The starting design was a nanobody (VHH) modelled against an REase AHJR-like domain-containing protein from Cyanobacteriota, with all three CDRs meeting the target.

Target sequence: MMTTQTANLERERLLQLAEEYREKGYEISFEPNPEDLPDFLKNYRPDMIVRRGDEAVIVEVKSRRSLNASSRQYLQTLVQSVEQHPGWRFELVMTNPEDVVFSLQAESPLQKPEIETRLQVARKLAMQHPESAILYAWSLVEATLRLVAEHERMSLQRLDPLYLVKQLMTEGVISRPEYQLLIDGLSLRNAIAHGFKANQVTKGSVYQLIDLTELLLKTLQMSTEADQLC

Starting nanobody: EVQLQESGGGLVQAGGSLRLSCAASGRTSSIRSVGWFRQAPGKEREFVAEILWESGSTYYADSVKGRFTISRDNAKNTVYLQMNSLKPEDTAVYYCAARLYGRARTLYWGQGTQVTVSS

Predicted structure:
Amino acid sequence: MMTTQTANLERERLLQLAEEYREKGYEISFEPNPEDLPDFLKNYRPDMIVRRGDEAVIVEVKSRRSLNASSRQYLQTLVQSVEQHPGWRFELVMTNPEDVVFSLQAESPLQKPEIETRLQVARKLAMQHPESAILYAWSLVEATLRLVAEHERMSLQRLDPLYLVKQLMTEGVISRPEYQLLIDGLSLRNAIAHGFKANQVTKGSVYQLIDLTELLLKTLQMSTEADQLC
Amino acid sequence: EVQLQESGGGLVQAGGSLRLSCAASGRTSSIRSVGWFRQAPGKEREFVAEILWESGSTYYADSVKGRFTISRDNAKNTVYLQMNSLKPEDTAVYYCAARLYGRARTLYWGQGTQVTVSS
């Protein structure tokens, strides 16, 4: 299954991660015994579990060579089990950080500069085709909300947009007017996506979402360690 | 930093009106939103209304919707809470609070102003 060199690299990465989590106040369970696992994990062999308060994270470390069809299936089953349990999340870490694209979410997520460029496309589309524009704009909203949640170090148990918007509100990351705009935008996007009429989709309603998305992206630029200490 | 100063509190009879002001100073370009909260004796602080600094979009608690209006005067860096049809249940210390860009989870509070609504 794994070479000695691969096993050493994964172990070294895991130990590095354990120190990083310990510095953040997490309690570390390295290669926990099955008897110490909650029932939903008893058929799995997690590399590490880290806990802080009501929060628990299952951490698995893989290299590109050890991440194959069999191990991906194992990890997918594990993720599905974890997603059913509030307070638990799963994190796949690659021994080479540049291999992060092999995460269980499988796709390269949009980054801030890409989102900014595509928002300009969304503005132009809104002038011609507001219903198409709101679908496109909403995809950029979702990408931005995920970046904001990651920037705020939130646990990402689900990527469902309604869940994410509610979590951001509950954690105080977005204001109540922002929450309402996002819920309204999601409702309009869903109506169009499912083939219903949405009389309220206008150039203006798309611009509201675009403007909100740009506002949220600003929080990523201004929230640095230095700015927080000033 | 941002500093907030409330004013306009006082004693008013039920059914009356009062306008609260929240003057912002310091790094006001960092302000993302301003909200009003209130705390009655023996109760937890509760949300009243909030306005986005740039767009002016608003949100109200159900208990005040239709009676209270939040607004912003761009020239004065001041947020207002117009409170109409006041009830004894509105009696509380009213606080304004700002959300800043880059400090999303932190609210920056004013000192509070007392509003007392007599029966």
């Amino acid at each position: 299954m794994m070479t000695t060199q691969t096993a050493n690299l994964e172990r070294e990465r895991l130990l590095q991660l354990a120190e990083e989590y310990r510095e953040k106040g997490y309690e570390i369970s390295f290669e926990p015994n099955p008897e110490d696992l909650p029932d939903f994990l008893k058929n799995y062999r997690p590399d590490m579990i880290v806990r802080r308060g009501d929060e628990a994270v299952i951490v698995e470390v893989k290299s590109r060579r050890s991440l194959n069809a069999s191990s991906r299936q194992y990890l997918q089953t594990l993720v599905q089990s974890v997603e059913q349990h509030p307070g638990w999340r799963f994190e796949l870490v690659m021994t080479n950080p540049e291999d992060v694209v092999f995460s269980l979410q499988a796709e390269s997520p949009l980054q801030k500069p890409e989102i900014e460029t595509r928002l300009q496309v969304a503005r132009k589309l809104a002038m011609q085709h507001p219903e198409s524009a709101i679908l496109y704009a909403w995809s950029l909203v979702e990408a931005t909300l995920r970046l904001v949640a990651e920037h705020e170090r939130m646990s990402l148990q689900r990527l469902d947009p309604l869940y994410l918007v509610k979590q951001l509100m509950t954690e105080g990351v977005i204001s109540r007017p922002e929450y309402q705009l996002l819920i309204d935008g999601l409702s309009l996007r869903n109506a169009i996506a499912h083939g219903f009429k949405a009389n309220q989709v206008t150039k203006g309603s798309v611009y509201q979402l675009i403007d909100l998305t740009e506002l949220l992206l600003k929080t990523l630029q201004m929230s640095t360690e230095a700015d927080q200490l000033c | 930093e941002v500093q907030l100063q409330e004013s306009g509190g006082g004693l008013v009879q039920a059914g009356g009106s009062l306008r609260l002001s929240c003057a912002a100073s310091g790094r006001t370009s960092s302000i993302r939103s301003v909200g009003w909260f209130r705390q009655a004796p023996g109760k937890e602080r509760e949300f009243v209304a909030e306005i986005l600094w740039e767009s002016g979009s608003t949100y109200y608690a159900d208990s005040v919707k239709g009676r209270f209006t939040i607004s912003r005067d761009n020239a004065k860096n001041t947020v207002y809470l117009q409170m109409n049809s006041l009830k004894p249940e509105d009696t509380a210390v009213y606080y304004c609070a700002a959300r800043l860009y880059g400090r999303a989870r932190t609210l920056y509070w004013g000192q509070g102003t007392q509003v007392t609504v007599s029966s």

The structures, and whether each mutation moved binding up or down, came from computation and were never checked by experiment. Residues are numbered sequentially along each chain, not by an antibody scheme.

The nanobody sat over the target loop from G172 to S175 and the helix that follows it. Its framework residue F47 and its CDR2 residues E50, L52 and Y59 gathered around the start of that helix, at target R176 and P177. From CDR1, R32 reached the backbone of target V173 and the charge of E178. In CDR3, R99 and A104 lay along the target loop, R105 paired with target E152 and E171, and Y101 rested on another helix, against target L215, K218 and M222.

The first design carried R105K in CDR3 and was predicted to weaken binding. The arginine had formed salt bridges with target E152 and E171, donated a hydrogen bond to the E152 backbone and leaned on V173. Lysine kept E171 and V173 but lost its hold on E152. Both side chains are positive, so the difference probably lay in reach and shape: arginine's broad guanidinium group can serve several partners at once more easily than lysine's amine. The starting design was kept.

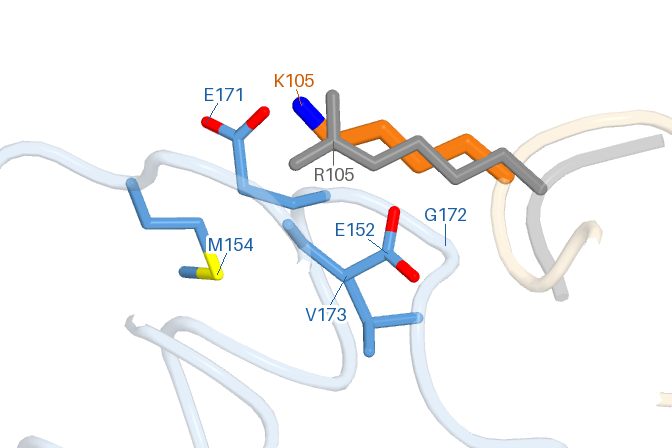
R105K near target E152, E171 and V173, with the old side chain in gray, the new one in orange and target residues in blue. Each close-up shows one of several predicted models, with close polar atoms joined by dashes; the discussion ignores those that don't recur across predictions.

G102T, also in CDR3, was predicted to strengthen binding. Glycine, having no side chain, had only grazed target T219, M222 and S223, whereas threonine settled against M222. A small branched side chain can offer a flexible methionine some nonpolar surface, and it also restricts the backbone, so either effect may have helped. This became the best design so far, and T102 was carried forward.

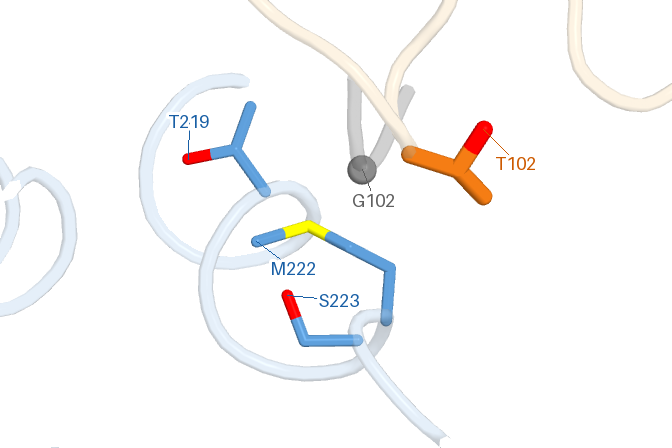
G102T shown with target T219, M222 and S223.

In CDR2, E50Y was predicted to weaken binding severely. The glutamate had accepted a hydrogen bond from the backbone of target R176 and lain against P177. An acidic group suits the start of a helix, where backbone NH groups are often left without partners. The tyrosine design could not be placed reliably on the target, so its contacts were unknown, but a bulky neutral ring was plausibly a poor substitute for that carboxylate.

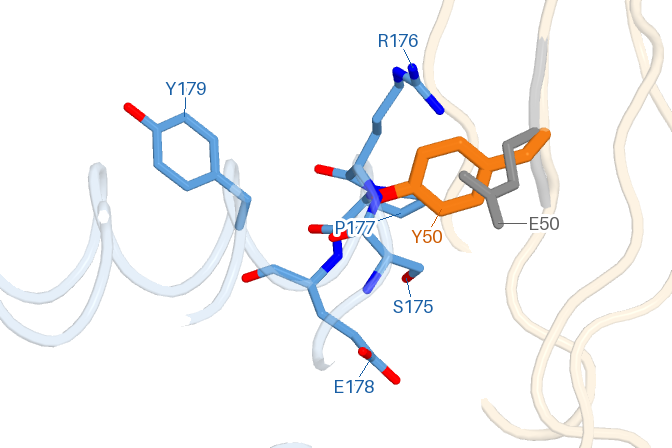
E50Y laid onto the earlier design's pose, beside target S175, R176 and P177.

The CDR2 mutation L52I was predicted to weaken binding by a wide margin. Leucine had rested on target P177 and E178, and isoleucine touched the same residues, so the contacts did not explain the loss. One possibility is that branching closer to the backbone made the side chain harder to seat, a reminder that isomers need not be interchangeable.

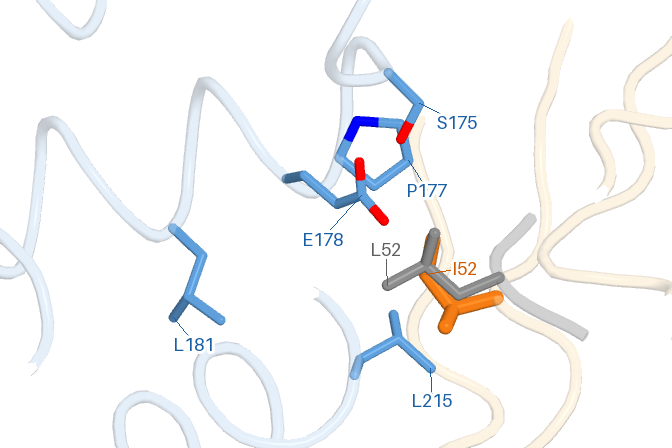
L52I with target P177, E178 and L181 nearby.

With Y59M in CDR2, predicted binding was essentially unchanged. Tyrosine had covered target R176, P177 and Q180, while methionine kept R176 and P177 but no longer reached Q180. This suggested that neither the aromatic ring nor the Q180 contact was essential, provided a sizeable side chain still covered the start of the helix. As the mutation brought no gain, Y59 stayed.

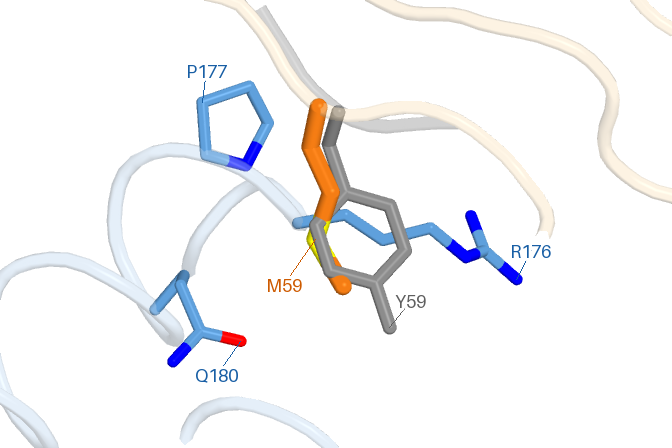
Y59M alongside target R176, P177 and Q180.

The next design introduced R32Y in CDR1, which was predicted to weaken binding greatly. In the best design so far, this arginine hydrogen-bonded to the backbone of target V173, formed a salt bridge with E178 and touched T219. No dependable binding arrangement emerged for the tyrosine design. Tyrosine offers bulk and a hydroxyl but no positive charge, so losing the pairing with E178 was a likely part of the cost.

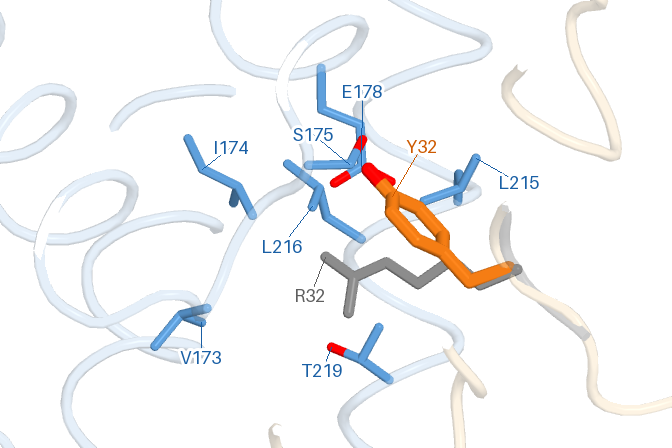
R32Y superimposed on the earlier design's pose, among target V173, E178, L215 and T219.

Y101S in CDR3 was predicted to weaken binding. The tyrosine had spread across target L215, K218 and T219, whereas serine made only glancing contact with T219. An aromatic ring can cover both a leucine and the hydrocarbon stem of a lysine on a helix face. Serine retained a hydroxyl but was apparently too short to supply that surface.

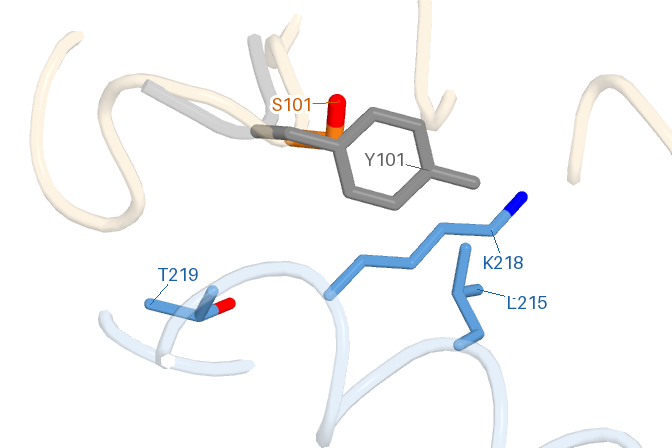
Y101S next to target L215, K218 and T219.

Placing a tyrosine in CDR3 through R105Y was predicted to weaken binding sharply. Arginine had linked target E152 and E171 while lying on V173, and without it the modelled complex was too uncertain for new contacts to be assigned. Lysine had cost less at this position, which fitted the idea that the acidic patch favored a positive charge, and favored it most in the form of arginine.

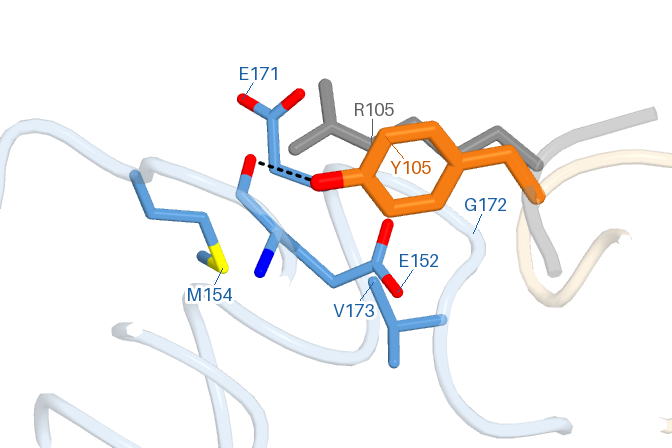
R105Y in the neighborhood of target E152, M154, E171 and V173.

The mutation I51T in CDR2 was predicted to strengthen binding. Isoleucine and threonine alike only skimmed target P177, so direct contacts gave no explanation. Because this position lies between the nanobody's E50 and L52, a smaller, more polar residue may have adjusted how those neighbors were presented, though that remained a guess. The design with T51 and T102 became the best design so far.

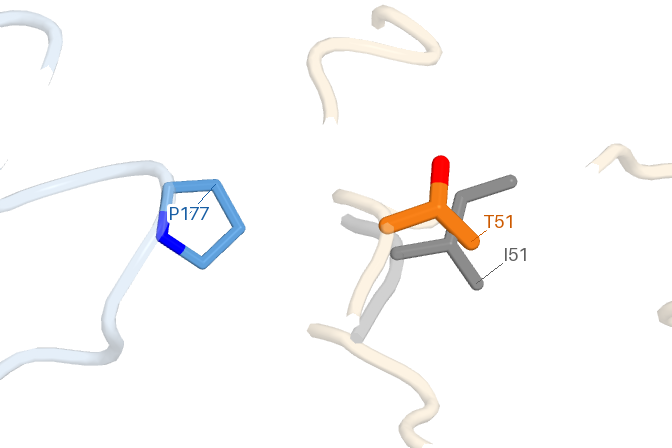
I51T shown with target P177.

On that background, Y101R in CDR3 was predicted to weaken binding. Tyrosine had lain across target L215, K218, T219 and M222. Arginine held on to L215 alone and brought its positive charge close to K218. Elsewhere, the nanobody's T102 lost its packing against target M222, and its R99 came near the like-charged target R176. Repulsion may have contributed, but since neutral serine had also fared worse, the simplest shared explanation was the loss of the ring's broad coverage of the helix.

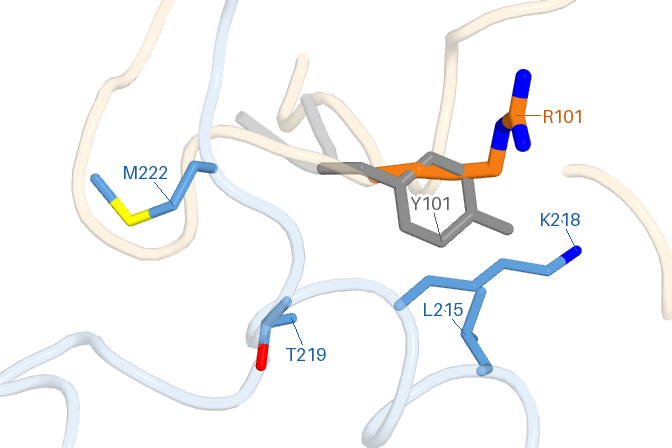
Y101R beside target L215, K218, T219 and M222.

S33Y in CDR1 was predicted to weaken binding drastically. The serine had made only faint contact with target S175, and the tyrosine design yielded no trustworthy placement. A residue that contributes little does not necessarily have room to grow. Here, next to the nanobody's R32 and close to the target loop, a large ring may have crowded the interface.

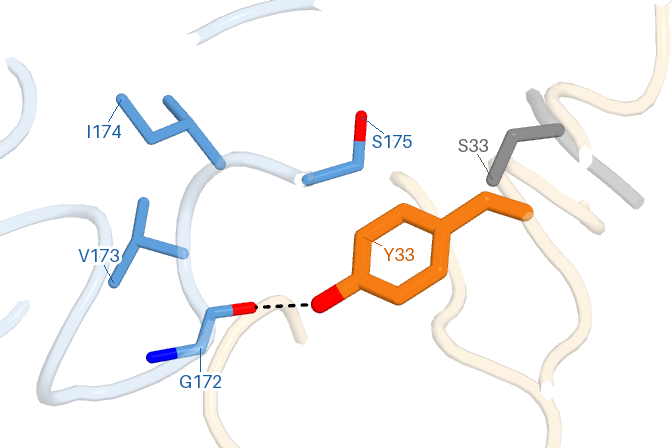
S33Y by the target loop residues G172, V173, I174 and S175.

The reversion T102G was predicted to weaken binding heavily relative to the best design so far. Threonine had nestled against target M222, and the restored glycine merely brushed T219 and M222. The direction agreed with the earlier G102T result and supported a role for the threonine with T51 present as well. The small change in contacts did not show why this loss was larger than the original gain.

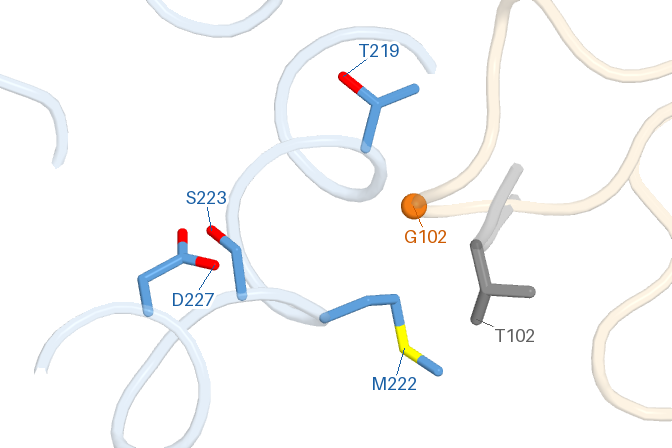
T102G with target T219, M222, S223 and D227.

A design carrying L52F in CDR2 was predicted to bind far more weakly. Leucine had fitted against target P177 and E178, while the position of the phenylalanine design on the target could not be established. Isoleucine and phenylalanine are both hydrophobic, yet both fared much worse, so this site seemed to depend on leucine's particular shape.

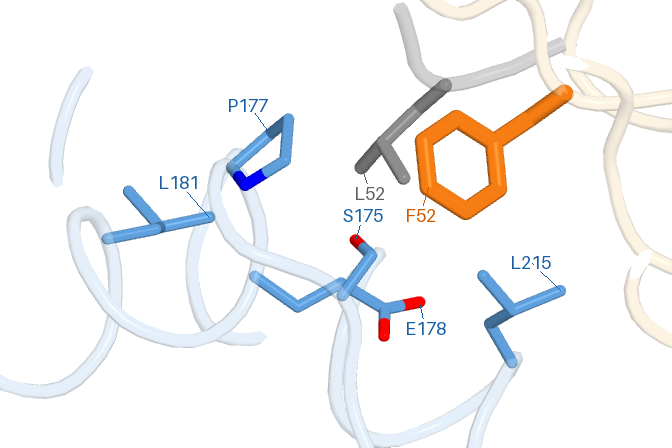
L52F near target S175, P177, E178 and L181.

Removing a CDR1 side chain with R32G was predicted to weaken binding severely. In the best design so far, the arginine lay against target L215 and T219 in addition to bonding with the V173 backbone and pairing with E178. The glycine design had no well-defined place on the target. Since a large ring and an absent side chain were both poorly tolerated, arginine's combination of length, charge and hydrogen bonding was probably what mattered.

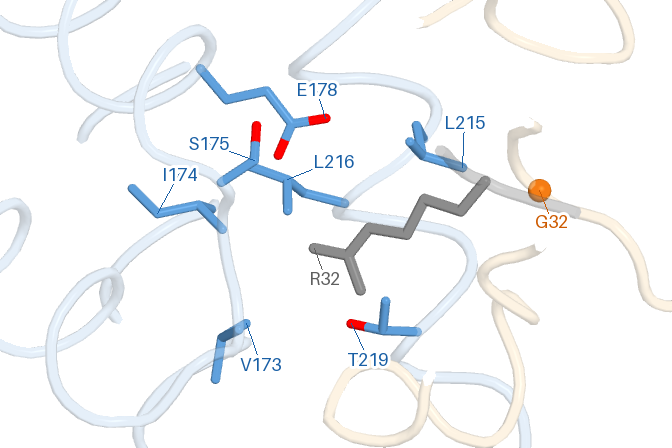
R32G amid target V173, E178, L215 and T219.

The best design overall carried I51T and G102T. Together, these mutations were predicted to strengthen binding greatly over the starting nanobody, and the interface was modelled with confidence.

Final nanobody: EVQLQESGGGLVQAGGSLRLSCAASGRTSSIRSVGWFRQAPGKEREFVAETLWESGSTYYADSVKGRFTISRDNAKNTVYLQMNSLKPEDTAVYYCAARLYTRARTLYWGQGTQVTVSS

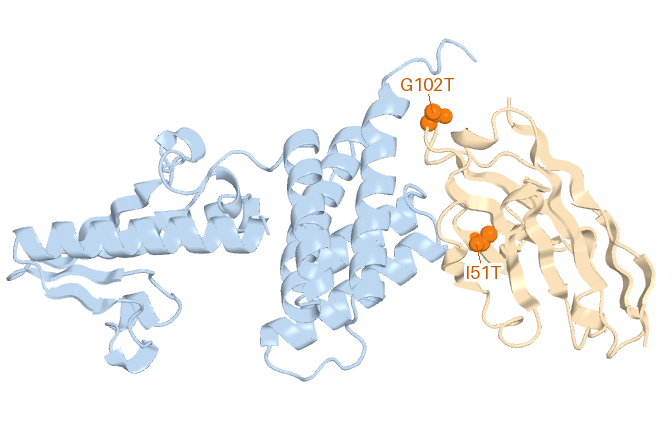
The whole final complex, with the target in pale blue, the nanobody in pale orange and the side chains from I51T and G102T as orange spheres.

Against this target, the predictions favored a binder with arginines at 32 and 105, each combining salt bridging with a hydrogen bond to the target backbone: R32 at target E178 and V173, and R105 at target E152 and E171. Around target R176 and P177, they favored a glutamate at binder position 50 to accept a backbone hydrogen bond and a leucine at 52 for packing, while position 59 took tyrosine or methionine about equally well. Threonine was preferred to isoleucine at 51, for reasons the contacts left open. Along the target helix from L215 to M222, the preferred pairing was a broad aromatic ring at binder position 101 and a threonine at 102. The changes to avoid were replacing either arginine, even R105 with lysine, putting aromatic bulk at 33, 50 or 52, shifting the branch point at 52, shrinking 101 or 102, and bringing a positive charge up to target K218.